User: The target is hyaluronan synthase from Edwardsiella.

Target sequence: MIANPILSIIIAVHNSADYILTCLQSLEQALEKNCHPACVEAIIVNDGSSDNSLEIINHFPAKNFTKKVFSVDFHNVGKVRKFAFTHCTGDYITILDSDDAFKNNSLAWVISKLKSCHCDLLITPLEEVRGKLQLQKIVITDKEKILDKNSAKNLFLDHKMIDGHISGKFIKHSLLNLDMFPDLTCYEDMVTVAYAIHNANKIVYSNTICYQLRKRENSLSDDKKGEKSLLMFDAMDKIEYFFLERPIQQHLFDALIVKAISDLISRKRIAILPPHIKNRLRKINLIKYLLCPQVRFSRKKMYLSLKTRSRAW

Starting minibinder: MERIYREMREFFEEIEREYGFDLSGFYEFLKELFKEFPEEFVEEFLEEIKRYFREEMRRRRRRRR

A model of the two together, with the target as the first chain:
């Protein structure tokens, strides 16, 4: 296994010429200290780009990692990530979005952490960046927790400390298979993360931030038709199938449904609410939901507000 | 609204007497939660809560026999 990488990084690329150089530079600089280039592979998949993305990728002089470049024409990030997964040979898998960046020296720290902790899943928070992305140095903290599966499921369903992004998470390859990569154009990674949590035996959460997530102004306007909300419901249907093993998890899942419906209302698109989601709202046990201490007070208020409004639907 | 909260407190006091639970914290929690809702909806919420507790009381009586 001497030639086996420790980490495979999936990079999906579509018309990313403005961002991809910084993205690849960040990966190079994330590994700069004491990294053997064979330890990390980047699986870079160009999905039908019409700009200079592929040219930039091909000419990038990777010194600290192995660059593996593929071209496809799926026009679907879920299909791209599924394809990239078939080419991963590393012990662990993560994602680097083409418009995002790793912090300097972050992956050197991650590799050391993975070797020492022997975890199935390492979770780190994301740092949101608005405006021009400047590569920041990692700030290592000693604050980490070993999470049992139920605690991790509760935190994931609460959707605050553990989010649905694969980015910033380092997932043991053996936890995943192709069926865990759905063909969704949005929220596909949320389903994959849910599988990783469900299958993991040892989960470590660290407060060390490794990943800079670029926030673009246009992302808020992209869901004016409610299409992302429908994909959220689809992702939730897939997660419900295997993920909810405890009553508390059902209540937290119900709180996510409540939030997703509320988002649809705020976009003035309640008319597209799937009937089976409306039925789930009606089936929520009011008392058990209100009594669940893990459901945030704001989500309890939100549920009651929906209950009064749903008479008109 | 004072009538509805009084009615809710009286119902919980009945449950406390019969089963020995302390529901005072839950009562205060519900008051805070219902604060922003119109009276007719709070009445509906209360009726649903009463129905739940009556069914639980019925279930407990069957187990005792």
């Amino acid at each position: 296994m001497i030639a086996n990488p420790i980490l495979s990084i999936i990079i999906a690329v579509h018309n990313s010429a403005d961002y991809i150089l910084t993205c690849l530079q960040s990966l190079e600089q994330a590994l700069e200290k004491n990294c053997h280039p064979a330890c990390v592979e980047a699986i870079i998949v160009n999905d039908g780009s019409s700009d200079n993305s592929l040219e930039i990728i091909n000419h990038f002089p990777a010194k600290n990692f192995t660059k593996k470049v593929f071209s496809v024409d799926f026009h679907n990030v879920g299909k791209v990530r599924k394809f990239a997964f078939t080419h991963c040979t590393g012990d662990y898998i993560t994602i680097l979005d083409s418009d995002d960046a790793f912090k300097n020296n972050s992956l050197a720290w991650v590799i050391s952490k993975l070797k020492s902790c022997h975890c199935d899943l390492l979770i780190t928070p994301l740092e949101e960046v608005r405006g021009k992305l400047q590569l920041q140095k990692i700030v290592i903290t000693d604050k980490e927790k070993i999470l049992d599966k139920n605690s991790a499921k509760n935190l994931f369903l609460d959707h605050k400390m553990i989010d649905g992004h694969i980015s910033g998470k380092f997932i043991k390859h053996s936890l995943l298979n192709l069926d865990m990569f759905p063909d969704l154009t949005c929220y596909e990674d949320m389903v994959t993360v849910a599988y990783a949590i469900h299958n993991a035996n040892k989960i470590v959460y660290s407060n060390t931030i490794c990943y800079q997530l670029r926030k673009r102004e246009n992302s808020l306007s992209d869901d004016k038709k409610g299409e992302k909300s429908l994909l959220m419901f689809d992702a939730m249907d897939k997660i419900e199938y295997f993920f909810l093993e405890r009553p508390i998890q059902q209540h937290l899942f119900d709180a996510l449904i409540v939030k997703a419906i509320s988002d649809l209302i705020s976009r003035k698109r309640i008319a597209i609410l799937p009937p089976h989601i409306k039925n789930r709202l009606r089936k929520i046990n009011l008392i058990k939901y209100l009594l669940c201490p893990q459901v945030r007070f704001s989500r309890k208020k939100m549920y009651l507000s929906l209950k009064t409004r749903s008479r008109a639907w | 609204m004072e009538r509805i909260y009084r009615e809710m407190r009286e119902f919980f006091e009945e449950i406390e007497r019969e089963y020995g639970f302390d529901l005072s914290g839950f009562y205060e929690f519900l008051k805070e939660l219902f604060k922003e809702f119109p009276e007719e909806f709070v009445e509906e919420f209360l009726e649903e809560i009463k129905r739940y507790f009556r069914e639980e009381m019925r279930r407990r009586r069957r187990r005792r026999r």

Reply: Every structure and binding outcome here is a prediction from a modelled interface, not a measurement.

User: The first round changes binder Leu30 to Phe, in helix 2. What happens?

Reply: The mutation is predicted to be highly beneficial. Leu30 only grazes target Leu290, whereas Phe30 rests against target Leu291, as binder Tyr52 and Phe53 now do too. Two salt bridges disappear, from binder Glu36 to target Lys301 and from binder Glu48 to target Lys307, but the larger hydrophobic cluster seems to outweigh them. This variant becomes the parent.

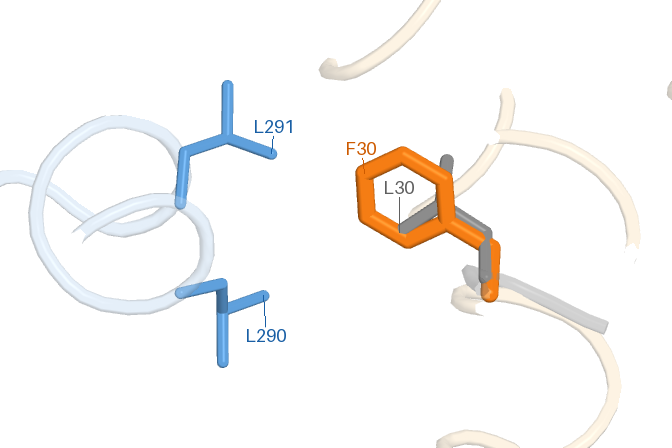
Binder Leu30 to Phe beside target Leu290 and Leu291, with the old side chain gray, the new one orange and target residues blue. Dashes in these pictures mark polar contacts in a single prediction; a bond that most other predictions lack is treated as absent in the text.

User: What about Tyr52 to Lys, in binder helix 3?

Reply: That gives a far poorer predicted binder. Tyr52 lies against target Ile287, Lys288 and Leu291, and with lysine the binder cannot be placed reliably. A positive charge probably suits neither the hydrophobic patch nor the lysine within it. The parent keeps Tyr52.

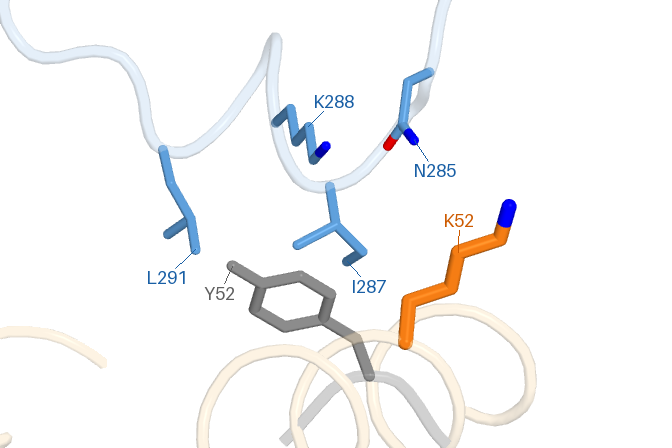
Binder Tyr52 to Lys, with target Asn285, Ile287, Lys288 and Leu291.

User: And Phe29 to Tyr, in binder helix 2?

Reply: This is predicted to be helpful. Phe29 contacts target Leu290, Phe297 and Lys300. Tyrosine still meets the first two and forms hydrogen bonds to the Leu290 backbone and to Lys300, which likely explains the gain. Binder Phe30 also reaches target Leu290, and binder Leu33 and Lys35 gain backbone hydrogen bonds to target Lys301, although Leu33 loses its packing against target Lys301 and Leu304. Tyr29 joins Phe30 in the parent.

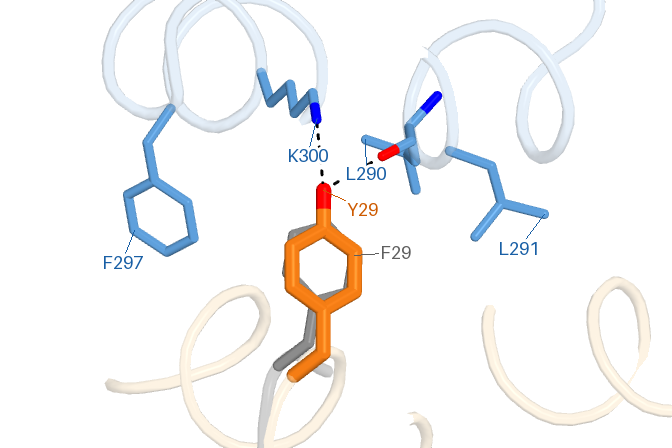
Binder Phe29 to Tyr, with target Leu290, Leu291, Phe297 and Lys300.

User: How does Ile49 to Thr fare, in binder helix 3?

Reply: It is predicted to be very harmful. Ile49 sits against target Ile287, which threonine hardly reaches. Binder Glu48 loses that same partner, and the backbone hydrogen bonds from binder Leu33 and Lys35 to target Lys301 vanish. A smaller, polar side chain appears ill suited to this hydrophobic spot, so Ile49 stays.

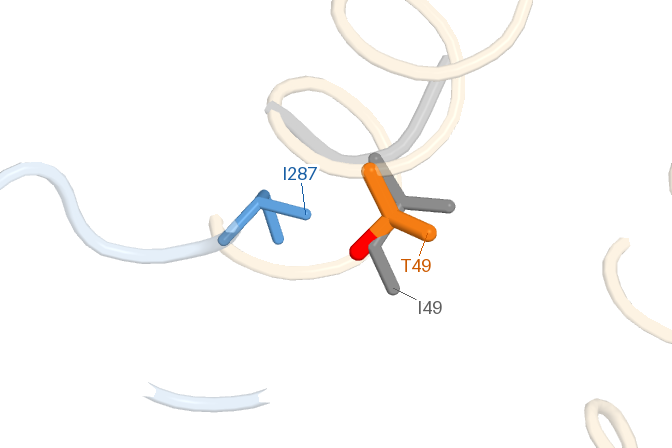
Binder Ile49 to Thr, with target Ile287.

User: What does Glu36 to Asp do, in the loop between those binder helices?

Reply: The change is predicted to be neutral. Glu36 has no lasting target contact in the parent, and the shorter aspartate makes none either. It is not carried forward.

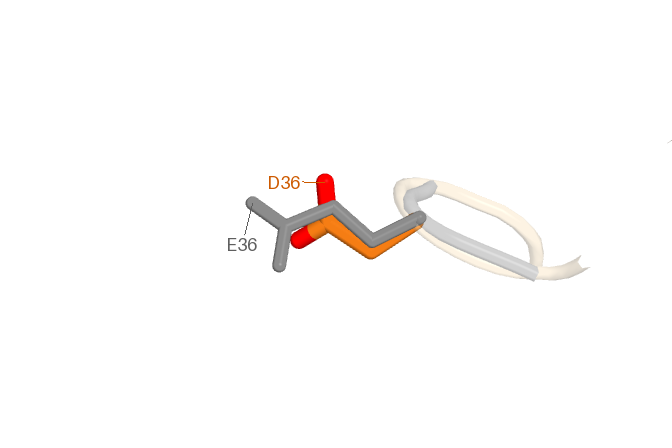
Binder Glu36 to Asp, with no target residue close enough to draw.

User: The next round takes binder Ile49 to Ala. How does it compare?

Reply: It is a much poorer predicted binder than the parent. Isoleucine leans on target Ile287, while the alanine variant has no dependable binding position. Alanine is nonpolar but small, so together with threonine it suggests that the site needs hydrophobic bulk. The parent is unchanged.

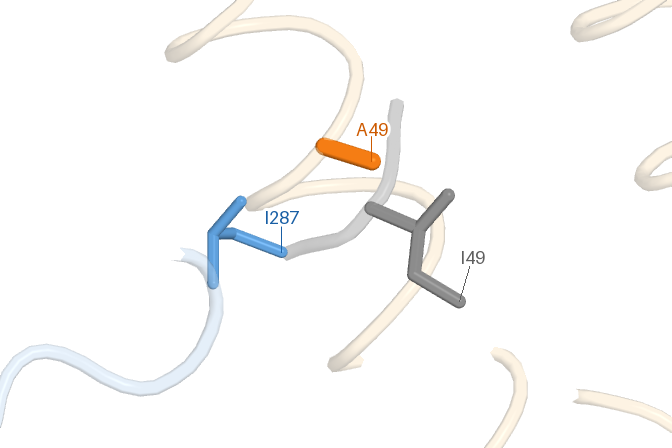
Binder Ile49 to Ala, with target Ile287.

User: What if the mutation is binder Tyr29 to His?

Reply: Histidine is predicted to be strongly deleterious. Tyr29 combines ring contacts on target Leu290 and Phe297 with hydrogen bonds to the Leu290 backbone and target Lys300. The variant's complex is too uncertain to assign contacts. Since phenylalanine is tolerated without those bonds, the smaller, more polar ring may be the problem. Tyr29 remains.

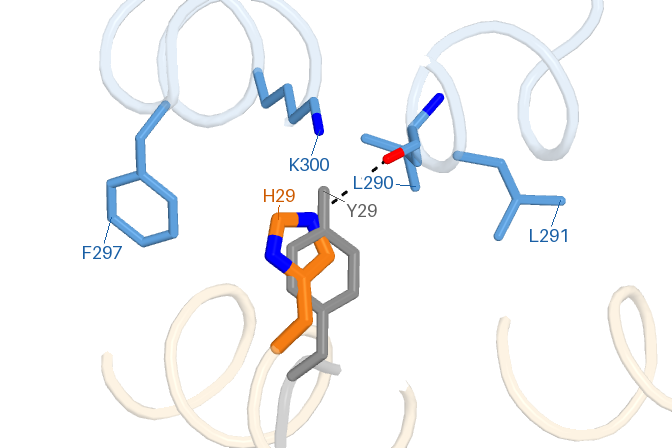
Binder Tyr29 to His, with target Leu290, Leu291, Phe297 and Lys300.

User: And Glu48 to Pro, in binder helix 3?

Reply: That is predicted to be very harmful. Glu48 touches target Ile287, but no trustworthy arrangement emerges with proline. Proline lacks the backbone amide hydrogen a helix relies on, so it may distort this whole stretch of the interface. The parent retains Glu48.

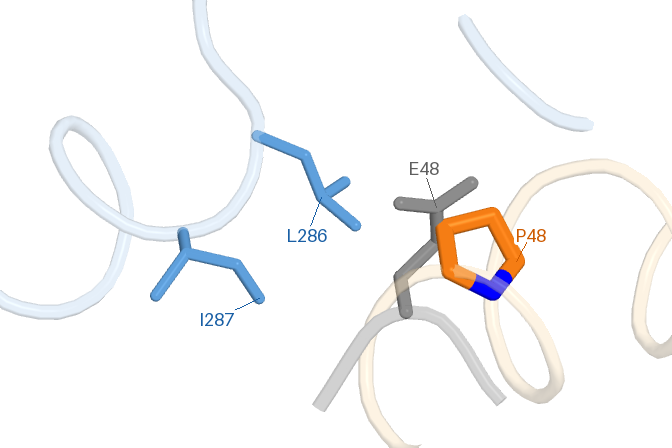
Binder Glu48 to Pro, with target Leu286 and Ile287.

User: What comes of Phe45 to Leu, in the same binder helix?

Reply: The result is a better predicted binder. Both side chains contact target Leu286 and Leu304, so the differences lie nearby. Binder Leu33 regains target Leu304, and binder Phe41 picks up target Leu304 and Lys307 while leaving Arg311. Packing is lost between binder Tyr29 and target Leu290, and between binder Ile49 and target Ile287. The smaller leucine may let its neighbours settle around target Leu304. Leu45 enters the parent.

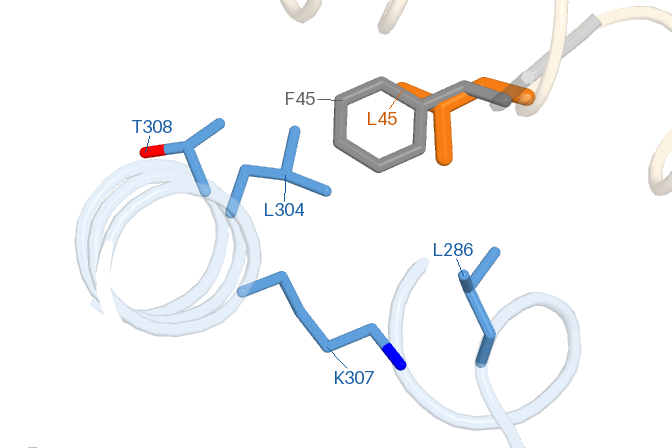
Binder Phe45 to Leu, with target Leu286, Leu304, Lys307 and Thr308.

User: How about binder Phe41 to Glu, a helical turn earlier?

Reply: This mutation is predicted to be deleterious. Phe41 covers target Leu304, Lys307 and Thr308, and glutamate trades all of that for a salt bridge to target Arg311. Binder Glu48 gains target Leu286, while binder Leu33 loses target Lys300. The charge pair apparently cannot replace the ring's packing, and Phe41 is kept.

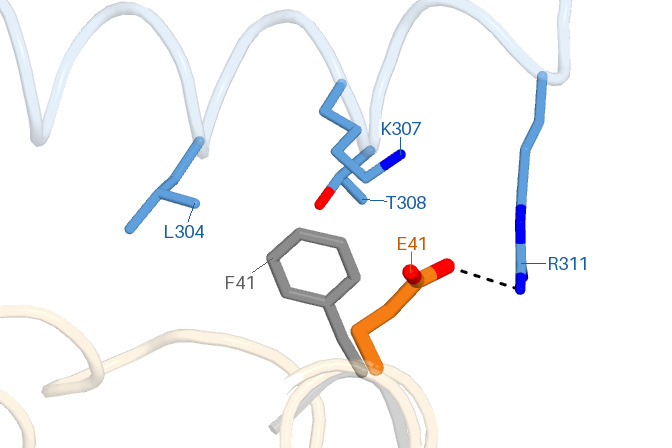
Binder Phe41 to Glu, with target Leu304, Lys307, Thr308 and Arg311.

User: What happens with Leu33 to Trp, in binder helix 2?

Reply: Tryptophan makes a far poorer predicted binder. Leu33 nestles among target Leu290, Phe297, Lys300 and Leu304, with a backbone hydrogen bond to Lys301. The variant finds no convincing fit, plausibly because the double ring is too large for so enclosed a site. Leu33 stays.

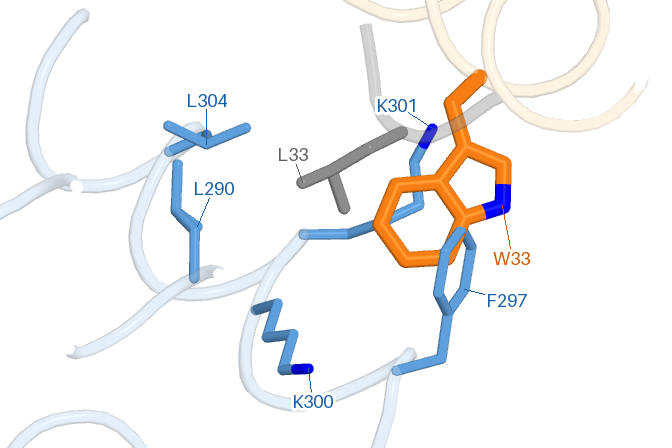
Binder Leu33 to Trp laid onto the parent's pose, with target Leu290, Phe297, Lys300, Lys301 and Leu304.

User: And binder Phe26 to Leu, earlier in that helix?

Reply: It is predicted to be harmless, with no clear gain. Phe26 presses on target Leu291, which leucine only brushes, and binder Leu33 adds packing against target Lys301. Other binder rings also cover Leu291, perhaps making this one dispensable. The parent keeps Phe26.

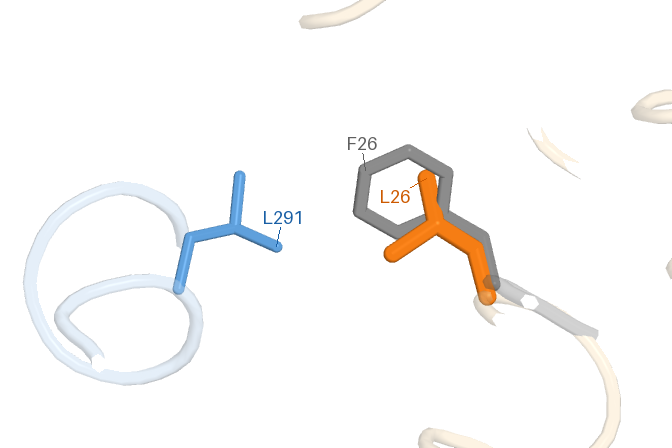
Binder Phe26 to Leu, with target Leu291.

User: This round changes Arg61 to Ala, late in binder helix 3. What is the outcome?

Reply: The prediction is neutral. Neither residue engages the target consistently, which fits the lack of effect, and the parent stays as it is.

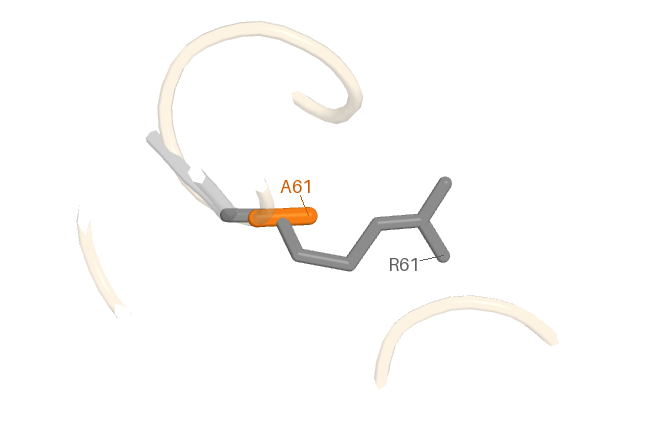
Binder Arg61 to Ala, with no target residue near enough to show.

User: What about Glu32 to Asn, in binder helix 2?

Reply: This too is predicted to be neutral. Glu32 lies against target Phe297, whereas asparagine only skims target Phe297 and Lys301. Binder Phe37 gains a contact with that lysine. The glutamate's contact seems minor or easily offset, and the mutation is not adopted.

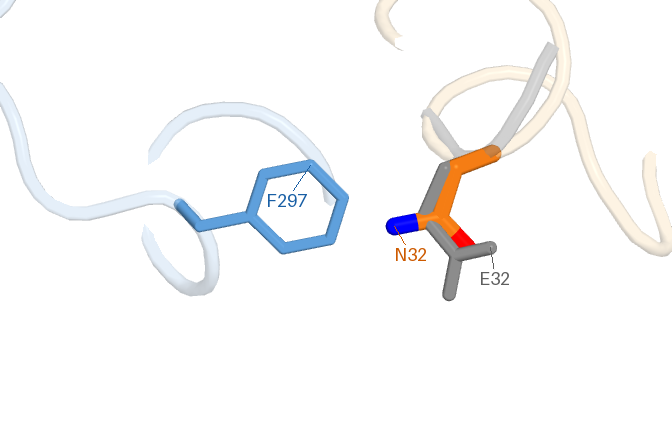
Binder Glu32 to Asn, with target Phe297.

User: How does binder Phe34 to Tyr turn out, also in helix 2?

Reply: It is predicted to be highly deleterious. Phe34 meets target Leu304, and with tyrosine the binder's placement becomes uncertain. That contact alone does not explain so large an effect, though the added hydroxyl might be crowded or buried without a partner. Phe34 is retained.

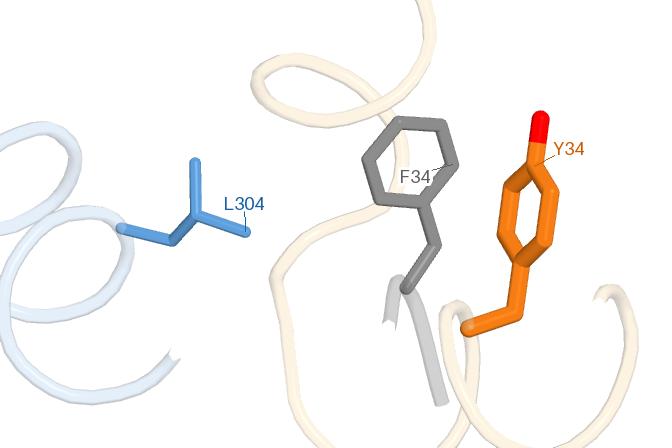
Binder Phe34 to Tyr laid onto the parent's pose, with target Leu304.

User: And binder Ile49 to Val?

Reply: Valine is predicted to be harmless, about level with the parent. In this parent Ile49 only grazes target Ile287, while Val49 sits against it. Target Lys301 also gains a backbone hydrogen bond from binder Glu32 and a contact from binder Phe37. Valine resembles threonine in shape but is nonpolar, suggesting that a branched hydrophobic residue is what matters, although threonine and alanine are judged against an earlier parent. Ile49 stays.

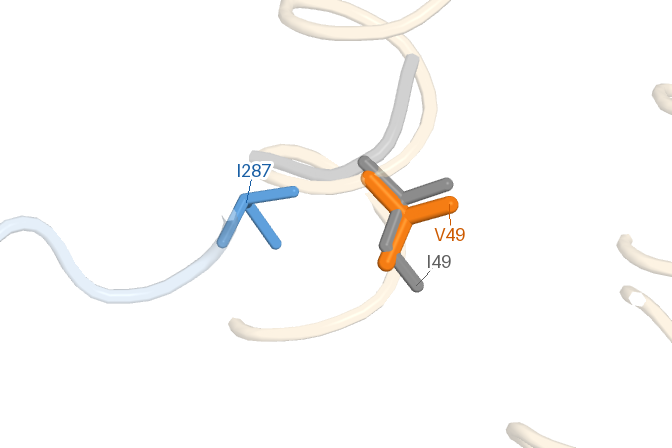
Binder Ile49 to Val, with target Ile287.

User: What does binder Tyr52 to Leu do?

Reply: It yields a poorer predicted binder. Tyr52 spans target Ile287, Lys288 and Leu291, whereas leucine contacts target Leu286 and Ile287. Binder Phe53 gains target Ile287 as binder Glu48 loses it, and binder Glu32 adds a backbone hydrogen bond to target Lys301. Leucine probably preserves hydrophobic packing that lysine cannot, yet lacks the ring's reach. The parent keeps Tyr52.

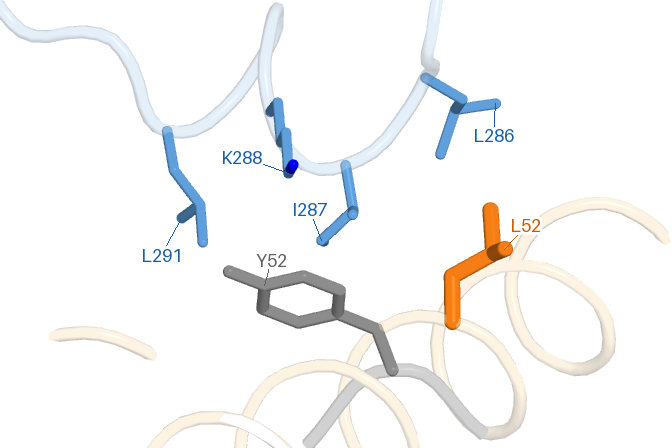
Binder Tyr52 to Leu, with target Leu286, Ile287, Lys288 and Leu291.

User: Which design is best overall?

Reply: It is the one carrying Leu30 to Phe, Phe29 to Tyr and Phe45 to Leu, a far better predicted binder than the start, with a confidently modelled interface.

Final sequence: MERIYREMREFFEEIEREYGFDLSGFYEYFKELFKEFPEEFVEELLEEIKRYFREEMRRRRRRRR

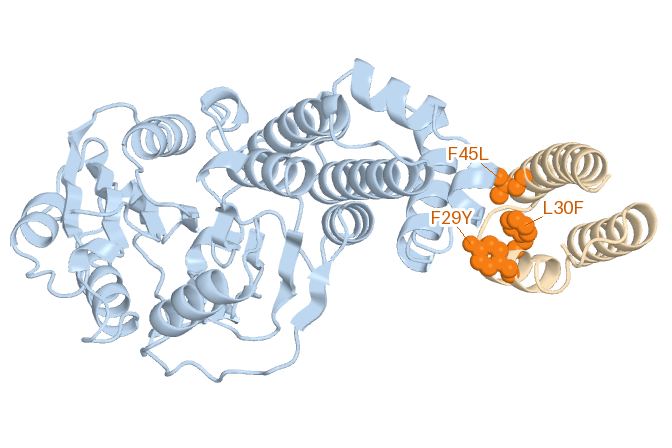
The final complex, with the target pale blue, the binder pale orange and side chains that differ from the start as orange spheres.

User: What does this target want from a binder?

Reply: The predictions favor hydrophobic coverage of a helical patch around target Leu286, Ile287, Leu290, Leu291, Phe297 and Leu304. On binder helix 2, that means Phe30 against target Leu291, a modestly sized Leu33 in the middle of the patch, and Phe34 against target Leu304. Binder Tyr29 supplies a ring along with hydrogen bonds to target Lys300 and the Leu290 backbone.

On binder helix 3, they favor aromatic rings at 41 and 52, leucine over phenylalanine at 45, and isoleucine or valine at 49. Binder Phe37, Phe53 and the salt bridge from binder Glu44 to target Arg311 also belong to the modelled interface, though no round tests them. Binder positions 26, 32, 36 and 61 each tolerate the one substitution tried.

In the binder, the predictions argue against charges in place of the rings at 41 and 52, a polar or very small residue at 49, histidine at 29, tryptophan at 33 and proline at 48. They also favor judging each hydroxyl by its surroundings: Phe to Tyr is predicted to be helpful at 29, where it finds hydrogen-bond partners, and very harmful at 34.